Mutating an antibody Fv against a Paenibacillus SpoVT-AbrB domain-containing protein

The surface that this antibody covered on the SpoVT-AbrB domain-containing protein of Paenibacillus was built mostly from beta strands, bordered by loops and a little helix. It mixed nonpolar patches with exposed acidic and basic side chains. All structures here were modelled, and every effect on binding was a computational judgment of the predicted interface, with nothing measured.

Target sequence: MLKELKIAIDKQQQVSVRTKDGEITVGLPKHSTDPERVKIYTPNEVVSVPLNEINHVMRIIGLPVK

Starting antibody: VH: QVQLQQSAAELARPGASVKMSCKASGYIFSLYNIHWVKQRPGQGLEWIGYIDLFDGKIEYNQNFKDKTTLTADKSSSTAYMQLNSLTSEDSAVYYCARLGKYGPNNYWGQGTLVTVSA VL: DIVLTQSPASLAVSLGQRATISCRASESLTRRGDIFLNWFQQTPGQPPKLLIYGASKLGSGVPARFSGSGSGTDFSLNIHPMEEDDTAMYFCQQSRLLPRTFGGGTKLEIK

In silico complex, binder last:
């Protein structure tokens, strides 16, 4: 699961991140200054998500930005 | 530019069912959850549940599990909520929304008024 | 379910003065450094609008005269200076646990 997140950060690919409570965040993942979190960049906001709350990561390749 | 457009007000008799819609635009529908919220006149807000448009998972507030059915049609970017076995307690405005948890993501439809009268 | 208790139920504040609304949760809204308390504003006939998320972070496009504070179980929404457009209902909401729950609301008006 975190392997997909690392690949997406390295390749600058968007992800869909699902947390354990079923909430979904979509955006470009980048490293956080807090090593236990990831930052997800959306067009209008930056969302900080705890890594230990992440249940699933899907890399989104070639998806158009709307 | 994110918009959630809800269907028109419903007038129904006790015991009937109604099905309302929430049409999404301005974003990729299948990547986000749609939440539903009830508000009775002059009262607070109650969370009904959500449908996960990515994998089809549905979470219900236990109080609404037997009252409501959440569905969606990805081809029309539309979420639906059906209310069954209507009583006067079901008279309310019903909202669909995209709600966030870790960020400020927050978009609401304009609401659908349901009126249940004998 | 997490119960949220708002006070006061109704508040009248003079233009330019400070309004303070409280929300108390039946259990902590903090988990691993995140605070899952939000504040919403609702004018009649309109859907709720997010003001504050994470107890203290401003929602998109929300004026800086709105501020939030608190942690654990005790939270406050502060409006200063009070403006005419702030006449509305205000709700706290928790997103830590399902079902998401809302406070009973506070009616705020110009004195």
């Amino acid at each position: 699961m975190l392997k997909e997140l690392k690949i997406a950060i390295d390749k600058q690919q968007q992800v869909s991140v699902r947390t354990k409570d079923g909430e979904i965040t979509v955006g470009l993942p980048k490293h956080s200054t807090d090593p236990e979190r990831v930052k997800i960049y959306t067009p209008n906001e930056v969302v900080s998500v705890p890594l230990n709350e992440i249940n699933h990561v899907m890399r989104i390749i070639g998806l158009p930005v709307k | 530019q994110v918009q959630l457009q809800q269907s028109a007000a419903e007038l129904a008799r006790p015991g009937a069912s109604v099905k309302m819609s929430c049409k999404a635009s301005g974003y990729i529908f299948s990547l986000y959850n749609i939440h539903w919220v009830k508000q009775r006149p002059g009262q607070g807000l109650e969370w009904i549940g959500y449908i996960d448009l990515f994998d089809g998972k549905i979470e219900y507030n236990q109080n609404f599990k037997d009252k409501t059915t959440l569905t969606a049609d990805k081809s029309s970017s539309t979420a639906y909520m059906q209310l069954n076995s209507l009583t006067s307690e079901d008279s309310a405005v019903y909202y669909c929304a995209r709600l966030g948890k870790y960020g400020p993501n927050n978009y609401w439809g304009q609401g659908t008024l349901v009126t249940v009268s004998a | 379910d997490i119960v949220l208790t708002q006070s006061p139920a109704s508040l009248a504040v003079s233009l330019g003065q400070r309004a303070t609304i409280s929300c108390r949760a039946s259990e902590s809204l903090t988990r691993r450094g995140d605070i899952f308390l939000n504040w919403f504003q609702q004018t009649p006939g309109q859907p709720p609008k997010l003001l504050i998320y994470g107890a203290s972070k401003l929602g998109s496009g929300v004026p800086a005269r709105f501020s939030g504070s608190g942690s654990g179980t005790d939270f406050s929404l502060n409006i200063h200076p009070m403006e005419e457009d702030d006449t509305a209902m205000y709700f706290c909401q928790q997103s830590r646990l399902l079902p998401r729950t809302f406070g009973g609301g506070t009616k705020l008006e110009i004195k």

Residues are numbered sequentially along each chain, without an antibody numbering scheme. In the starting model, heavy-chain loops covered the target's R18 to V26 stretch and reached E45, P50, M58 and I60. The light chain formed salt bridges with target E23, R37 and E53. Each variant added one mutation to the running best, initially the starting antibody.

Variant 1. Light-chain D34K, in CDR-L1, decreased predicted affinity. The aspartate had formed a salt bridge with target R37, whereas the lysine variant could not be placed reliably on the target. Reversing the charge probably exchanged attraction for repulsion. The starting antibody remained the running best.

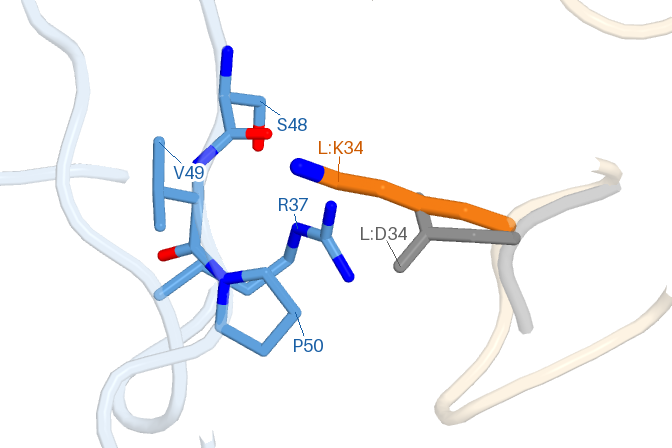
Light-chain D34K laid onto the earlier pose near target R37, S48, V49 and P50, with the old side chain gray, the new one orange and target residues blue. Each close-up shows one of several predicted models, with close polar atoms joined by dashes; the description keeps to bonds found in a majority of the models.

Variant 2. Heavy-chain Y50D, in CDR-H2, caused a large decrease in predicted affinity. The tyrosine had hydrogen-bonded to the backbone of target D21, and without it the model settled on no dependable arrangement. Aspartate was probably too short to make that bond, and its charge would suit a loop bearing target D21 and E23 poorly. Tyrosine was retained.

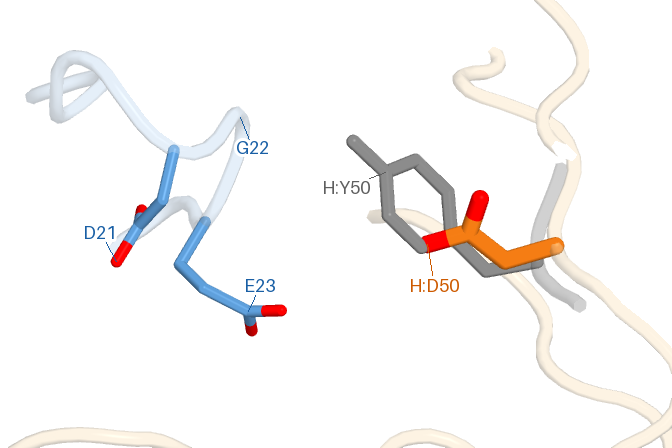
Heavy-chain Y50D beside target D21, G22 and E23.

Variant 3. With heavy-chain N105P, in CDR-H3, predicted affinity increased. The asparagine had only grazed target E45, and the proline made no consistent contact, but light-chain framework residue Y53 gained a hydrogen bond to E45. Because proline restricts the backbone, it may have helped indirectly by shaping the loop. This variant became the running best.

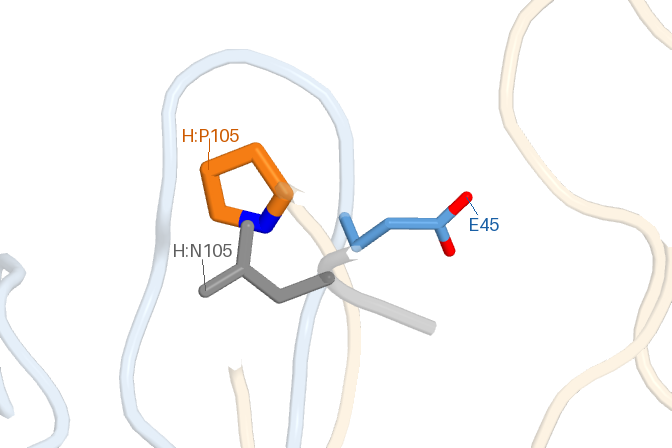
Heavy-chain N105P near target E45.

Variant 4. Predicted affinity decreased sharply with light-chain D34L, in CDR-L1. Leucine is roughly the size of aspartate but cannot form its salt bridge with target R37, and the variant had no well-defined placement. Together with the lysine result, this suggested that avoiding repulsion was not enough and that the aspartate itself contributed. The mutation was discarded.

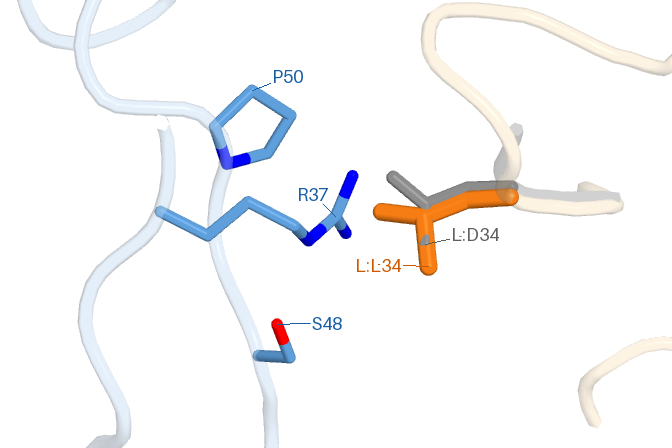
Light-chain D34L laid onto the earlier pose near target R37, S48 and P50.

Variant 5. Heavy-chain Y102T, in CDR-H3, greatly decreased predicted affinity. In the running best, the tyrosine lay against target T19, V47, V49 and P50, while the threonine variant gave no trustworthy model of the complex. A broad aromatic ring can cover such a mostly nonpolar patch, which a short branched side chain probably left exposed. The tyrosine stayed.

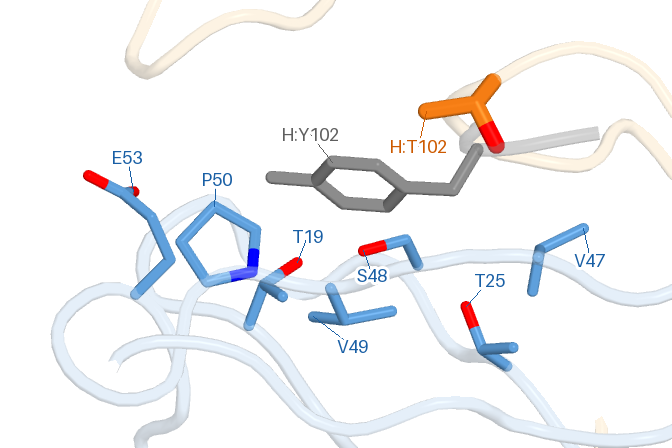
Heavy-chain Y102T laid onto the earlier pose among target T19, T25, V47, S48, V49, P50 and E53.

Variant 6. Light-chain R32S, in CDR-L1, increased predicted affinity. The arginine had rested against target P50, N52 and E53 and hydrogen-bonded to N52, but its initial salt bridge with E53 was already absent from the running best. Serine kept a backbone hydrogen bond to target R37 and the packing with P50 and E53, while trading the N52 contacts for a hydrogen bond to E53. A small hydroxyl group apparently suited this spot better than a long, flexible cation. The mutation was carried forward.

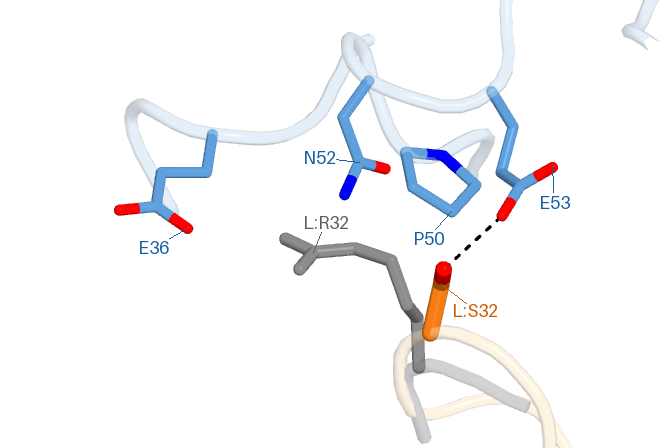
Light-chain R32S near target E36, P50, N52 and E53.

Variant 7. Light-chain L58R, in CDR-L2, left predicted affinity essentially unchanged. The leucine had made only glancing contact with target E45, and the arginine found no lasting partner despite its complementary charge. Heavy-chain Y50 gained a hydrogen bond to the backbone of target G22, with no evident net benefit. The position seemed too peripheral to matter much, and leucine was kept.

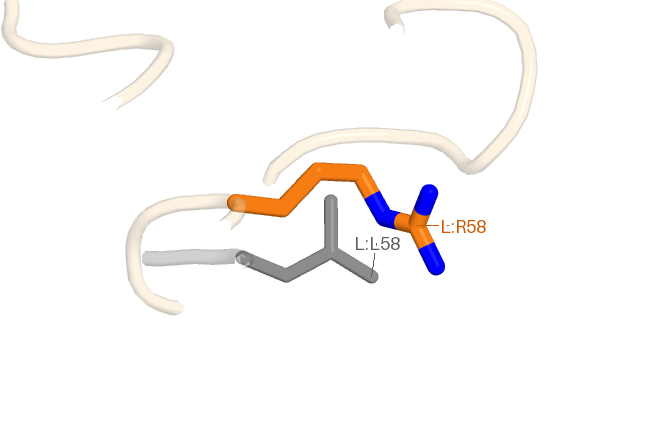
Light-chain L58R, with no target residue close enough to be drawn.

Variant 8. A large decrease in predicted affinity followed light-chain D34E, in CDR-L1. Glutamate preserved the salt bridge with target R37 and also packed against that residue, so the contacts alone did not explain the loss. Its extra methylene may have disturbed the spacing. Since lysine, leucine and glutamate all fared worse, the site appeared to require both the charge and the short reach of aspartate, which was retained.

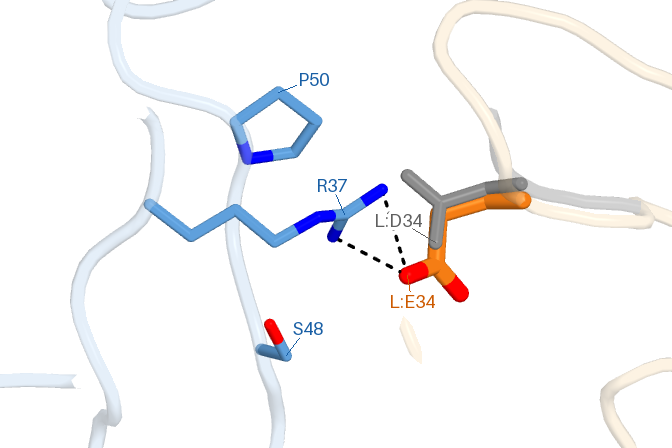
Light-chain D34E near target R37, S48 and P50.

Variant 9. Light-chain G33S, in CDR-L1, decreased predicted affinity. Glycine and serine each only brushed target R37, but the neighboring light-chain S32 lost its packing against target E53. Glycine permits backbone angles that other residues resist, so replacing it may have shifted the loop. The running best stood.

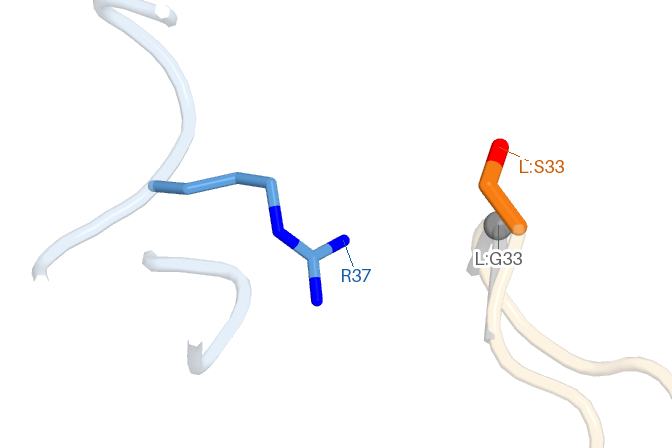
Light-chain G33S beside target R37.

Variant 10. With heavy-chain D52E, in CDR-H2, predicted affinity decreased steeply. Both acids formed a salt bridge with target R18, and in the variant heavy-chain D55 paired with R18 as well. These contacts offered no explanation, although the longer side chain might have fitted less comfortably. The mutation was rejected, showing that an added salt bridge need not mean a better design.

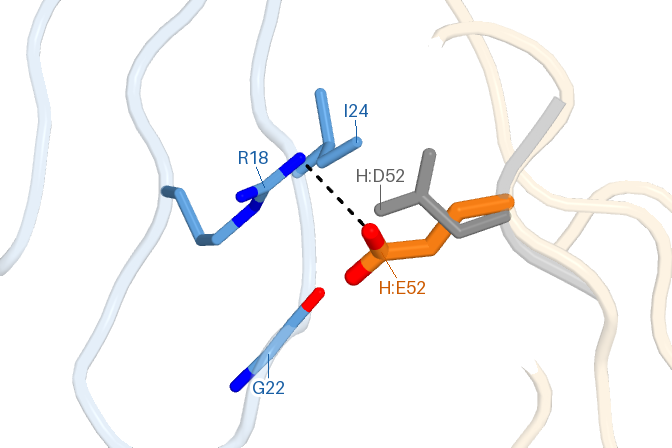
Heavy-chain D52E near target R18, G22 and I24.

Variant 11. Predicted affinity increased with heavy-chain G103S, in CDR-H3. The glycine had lightly touched target V47, and the serine lightly touched both V47 and E45. Farther away, heavy-chain K101 and light-chain L98 gained packing against target D21. The benefit plausibly came from a less flexible loop that seated the antibody more closely. This variant became the running best.

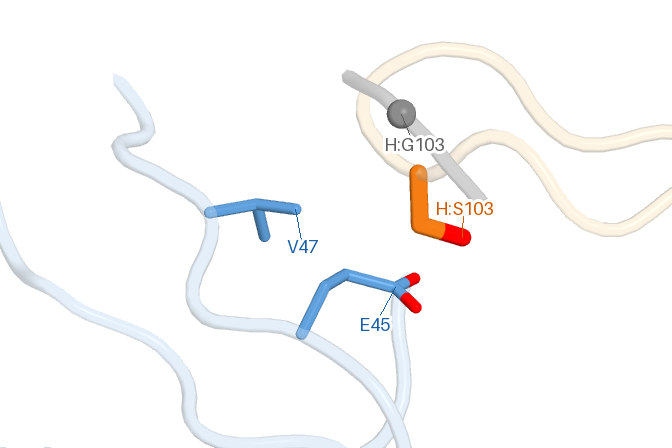
Heavy-chain G103S near target E45 and V47.

Variant 12. Light-chain R31K, in CDR-L1, produced a large decrease in predicted affinity. The arginine had packed against target E53 and formed a salt bridge with it, despite lying near the like-charged target K20. Lysine kept only the salt bridge. Light-chain S32 also lost its hydrogen bond to E53 and its packing with target P50, and heavy-chain N33 lost its packing with target I24. New heavy-chain contacts, from L31 to target V26 and from K101 and Y102 to target E23 through backbone hydrogen bonds, did not compensate. Arginine's flat guanidinium group may have held this region in place, and it was kept.

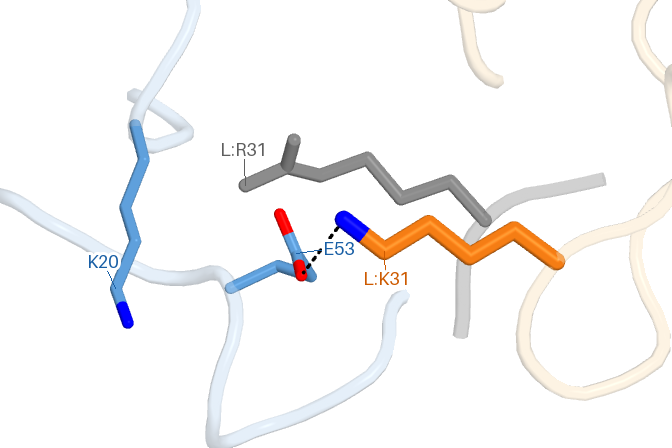
Light-chain R31K near target K20 and E53.

Variant 13. Heavy-chain D52E, now in a background containing heavy-chain G103S, again greatly decreased predicted affinity. The salt bridge with target R18 persisted. Heavy-chain L31 and F54 gained packing against target V26 and R18, respectively, and light-chain R31 no longer lay close to target K20. However, heavy-chain N33 and Y50 lost their packing against target I24 and G22. Both glutamate variants were consistent with a side chain too long for its site, so aspartate stayed.

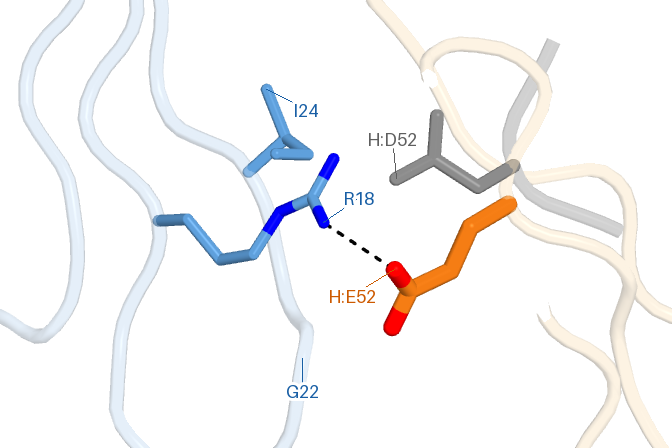
Heavy-chain D52E near target R18, G22 and I24.

Variant 14. Heavy-chain P104G, in CDR-H3, increased predicted affinity. Proline had packed against target E45, whereas glycine made a backbone hydrogen bond to it. Light-chain Y53 regained a hydrogen bond to E45, which had lapsed in the running best, and also packed against it, although heavy-chain K101 lost its packing with target D21. Unlike proline, glycine has a backbone NH and no side chain, which probably gave E45 both a donor and more room. The mutation was carried forward.

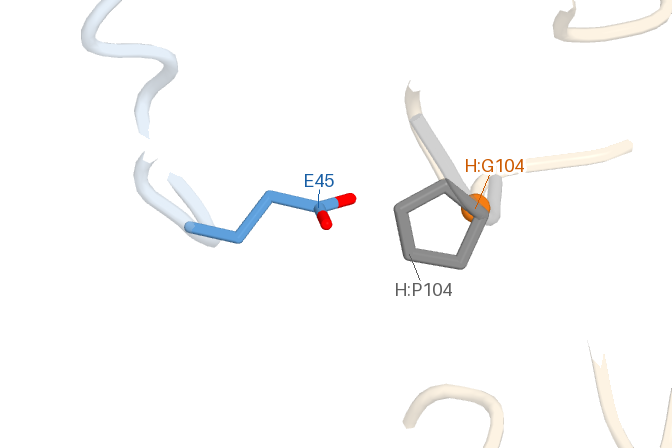
Heavy-chain P104G beside target E45.

Variant 15. With heavy-chain P105S, in CDR-H3, predicted affinity decreased. Proline had skimmed target N44 and E45, and serine skimmed only E45, a difference too small to explain much. Proline had now outperformed both asparagine and serine, supporting a role in constraining the loop. It was retained.

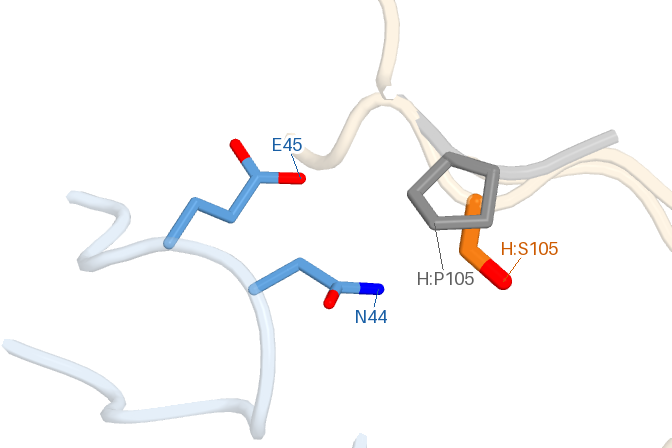
Heavy-chain P105S near target N44 and E45.

The best design overall was variant 14, which combined heavy-chain G103S, P104G and N105P with light-chain R32S. Its predicted affinity was far higher than that of the starting antibody, and its interface was modelled with confidence.

Final antibody: VH: QVQLQQSAAELARPGASVKMSCKASGYIFSLYNIHWVKQRPGQGLEWIGYIDLFDGKIEYNQNFKDKTTLTADKSSSTAYMQLNSLTSEDSAVYYCARLGKYSGPNYWGQGTLVTVSA VL: DIVLTQSPASLAVSLGQRATISCRASESLTRSGDIFLNWFQQTPGQPPKLLIYGASKLGSGVPARFSGSGSGTDFSLNIHPMEEDDTAMYFCQQSRLLPRTFGGGTKLEIK

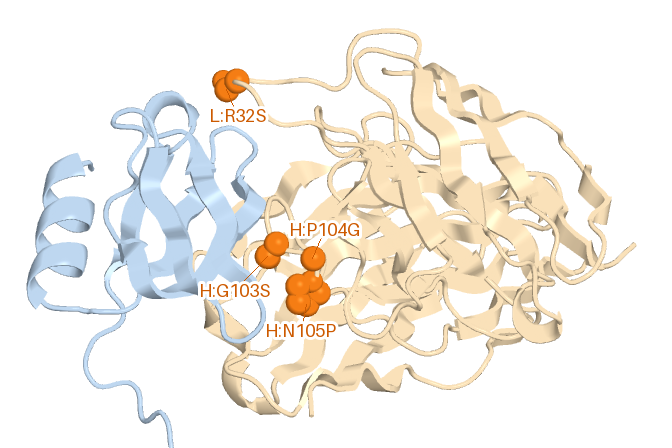
The whole final complex, with the target pale blue, the antibody pale orange and side chains that differ from the start as orange spheres.

The predictions favored an antibody that met this target's charges with side chains of the right length and shape: aspartate at light-chain 34 for target R37, aspartate at heavy-chain 52 for target R18, and arginine at light-chain 31 beside a small serine at 32 for target E53. They favored tyrosine at heavy-chain 50 for the target D21 backbone and at heavy-chain 102 for the patch around target V47, V49 and P50. Near target E45, they preferred serine, glycine and proline at heavy-chain 103 to 105, with light-chain Y53 supplying a hydrogen bond. Heavy-chain K101 and light-chain R100 paired with target D21 and E23, and heavy-chain I28, L31, Y32 and F54 covered nonpolar target residues, but none of these was varied. The predictions argued against shrinking heavy-chain Y50 or Y102, removing or reversing the charge of light-chain D34, and replacing light-chain G33 or heavy-chain P105 with serine. They also disfavored the seemingly conservative exchanges of aspartate for glutamate and arginine for lysine, even when the salt bridge survived.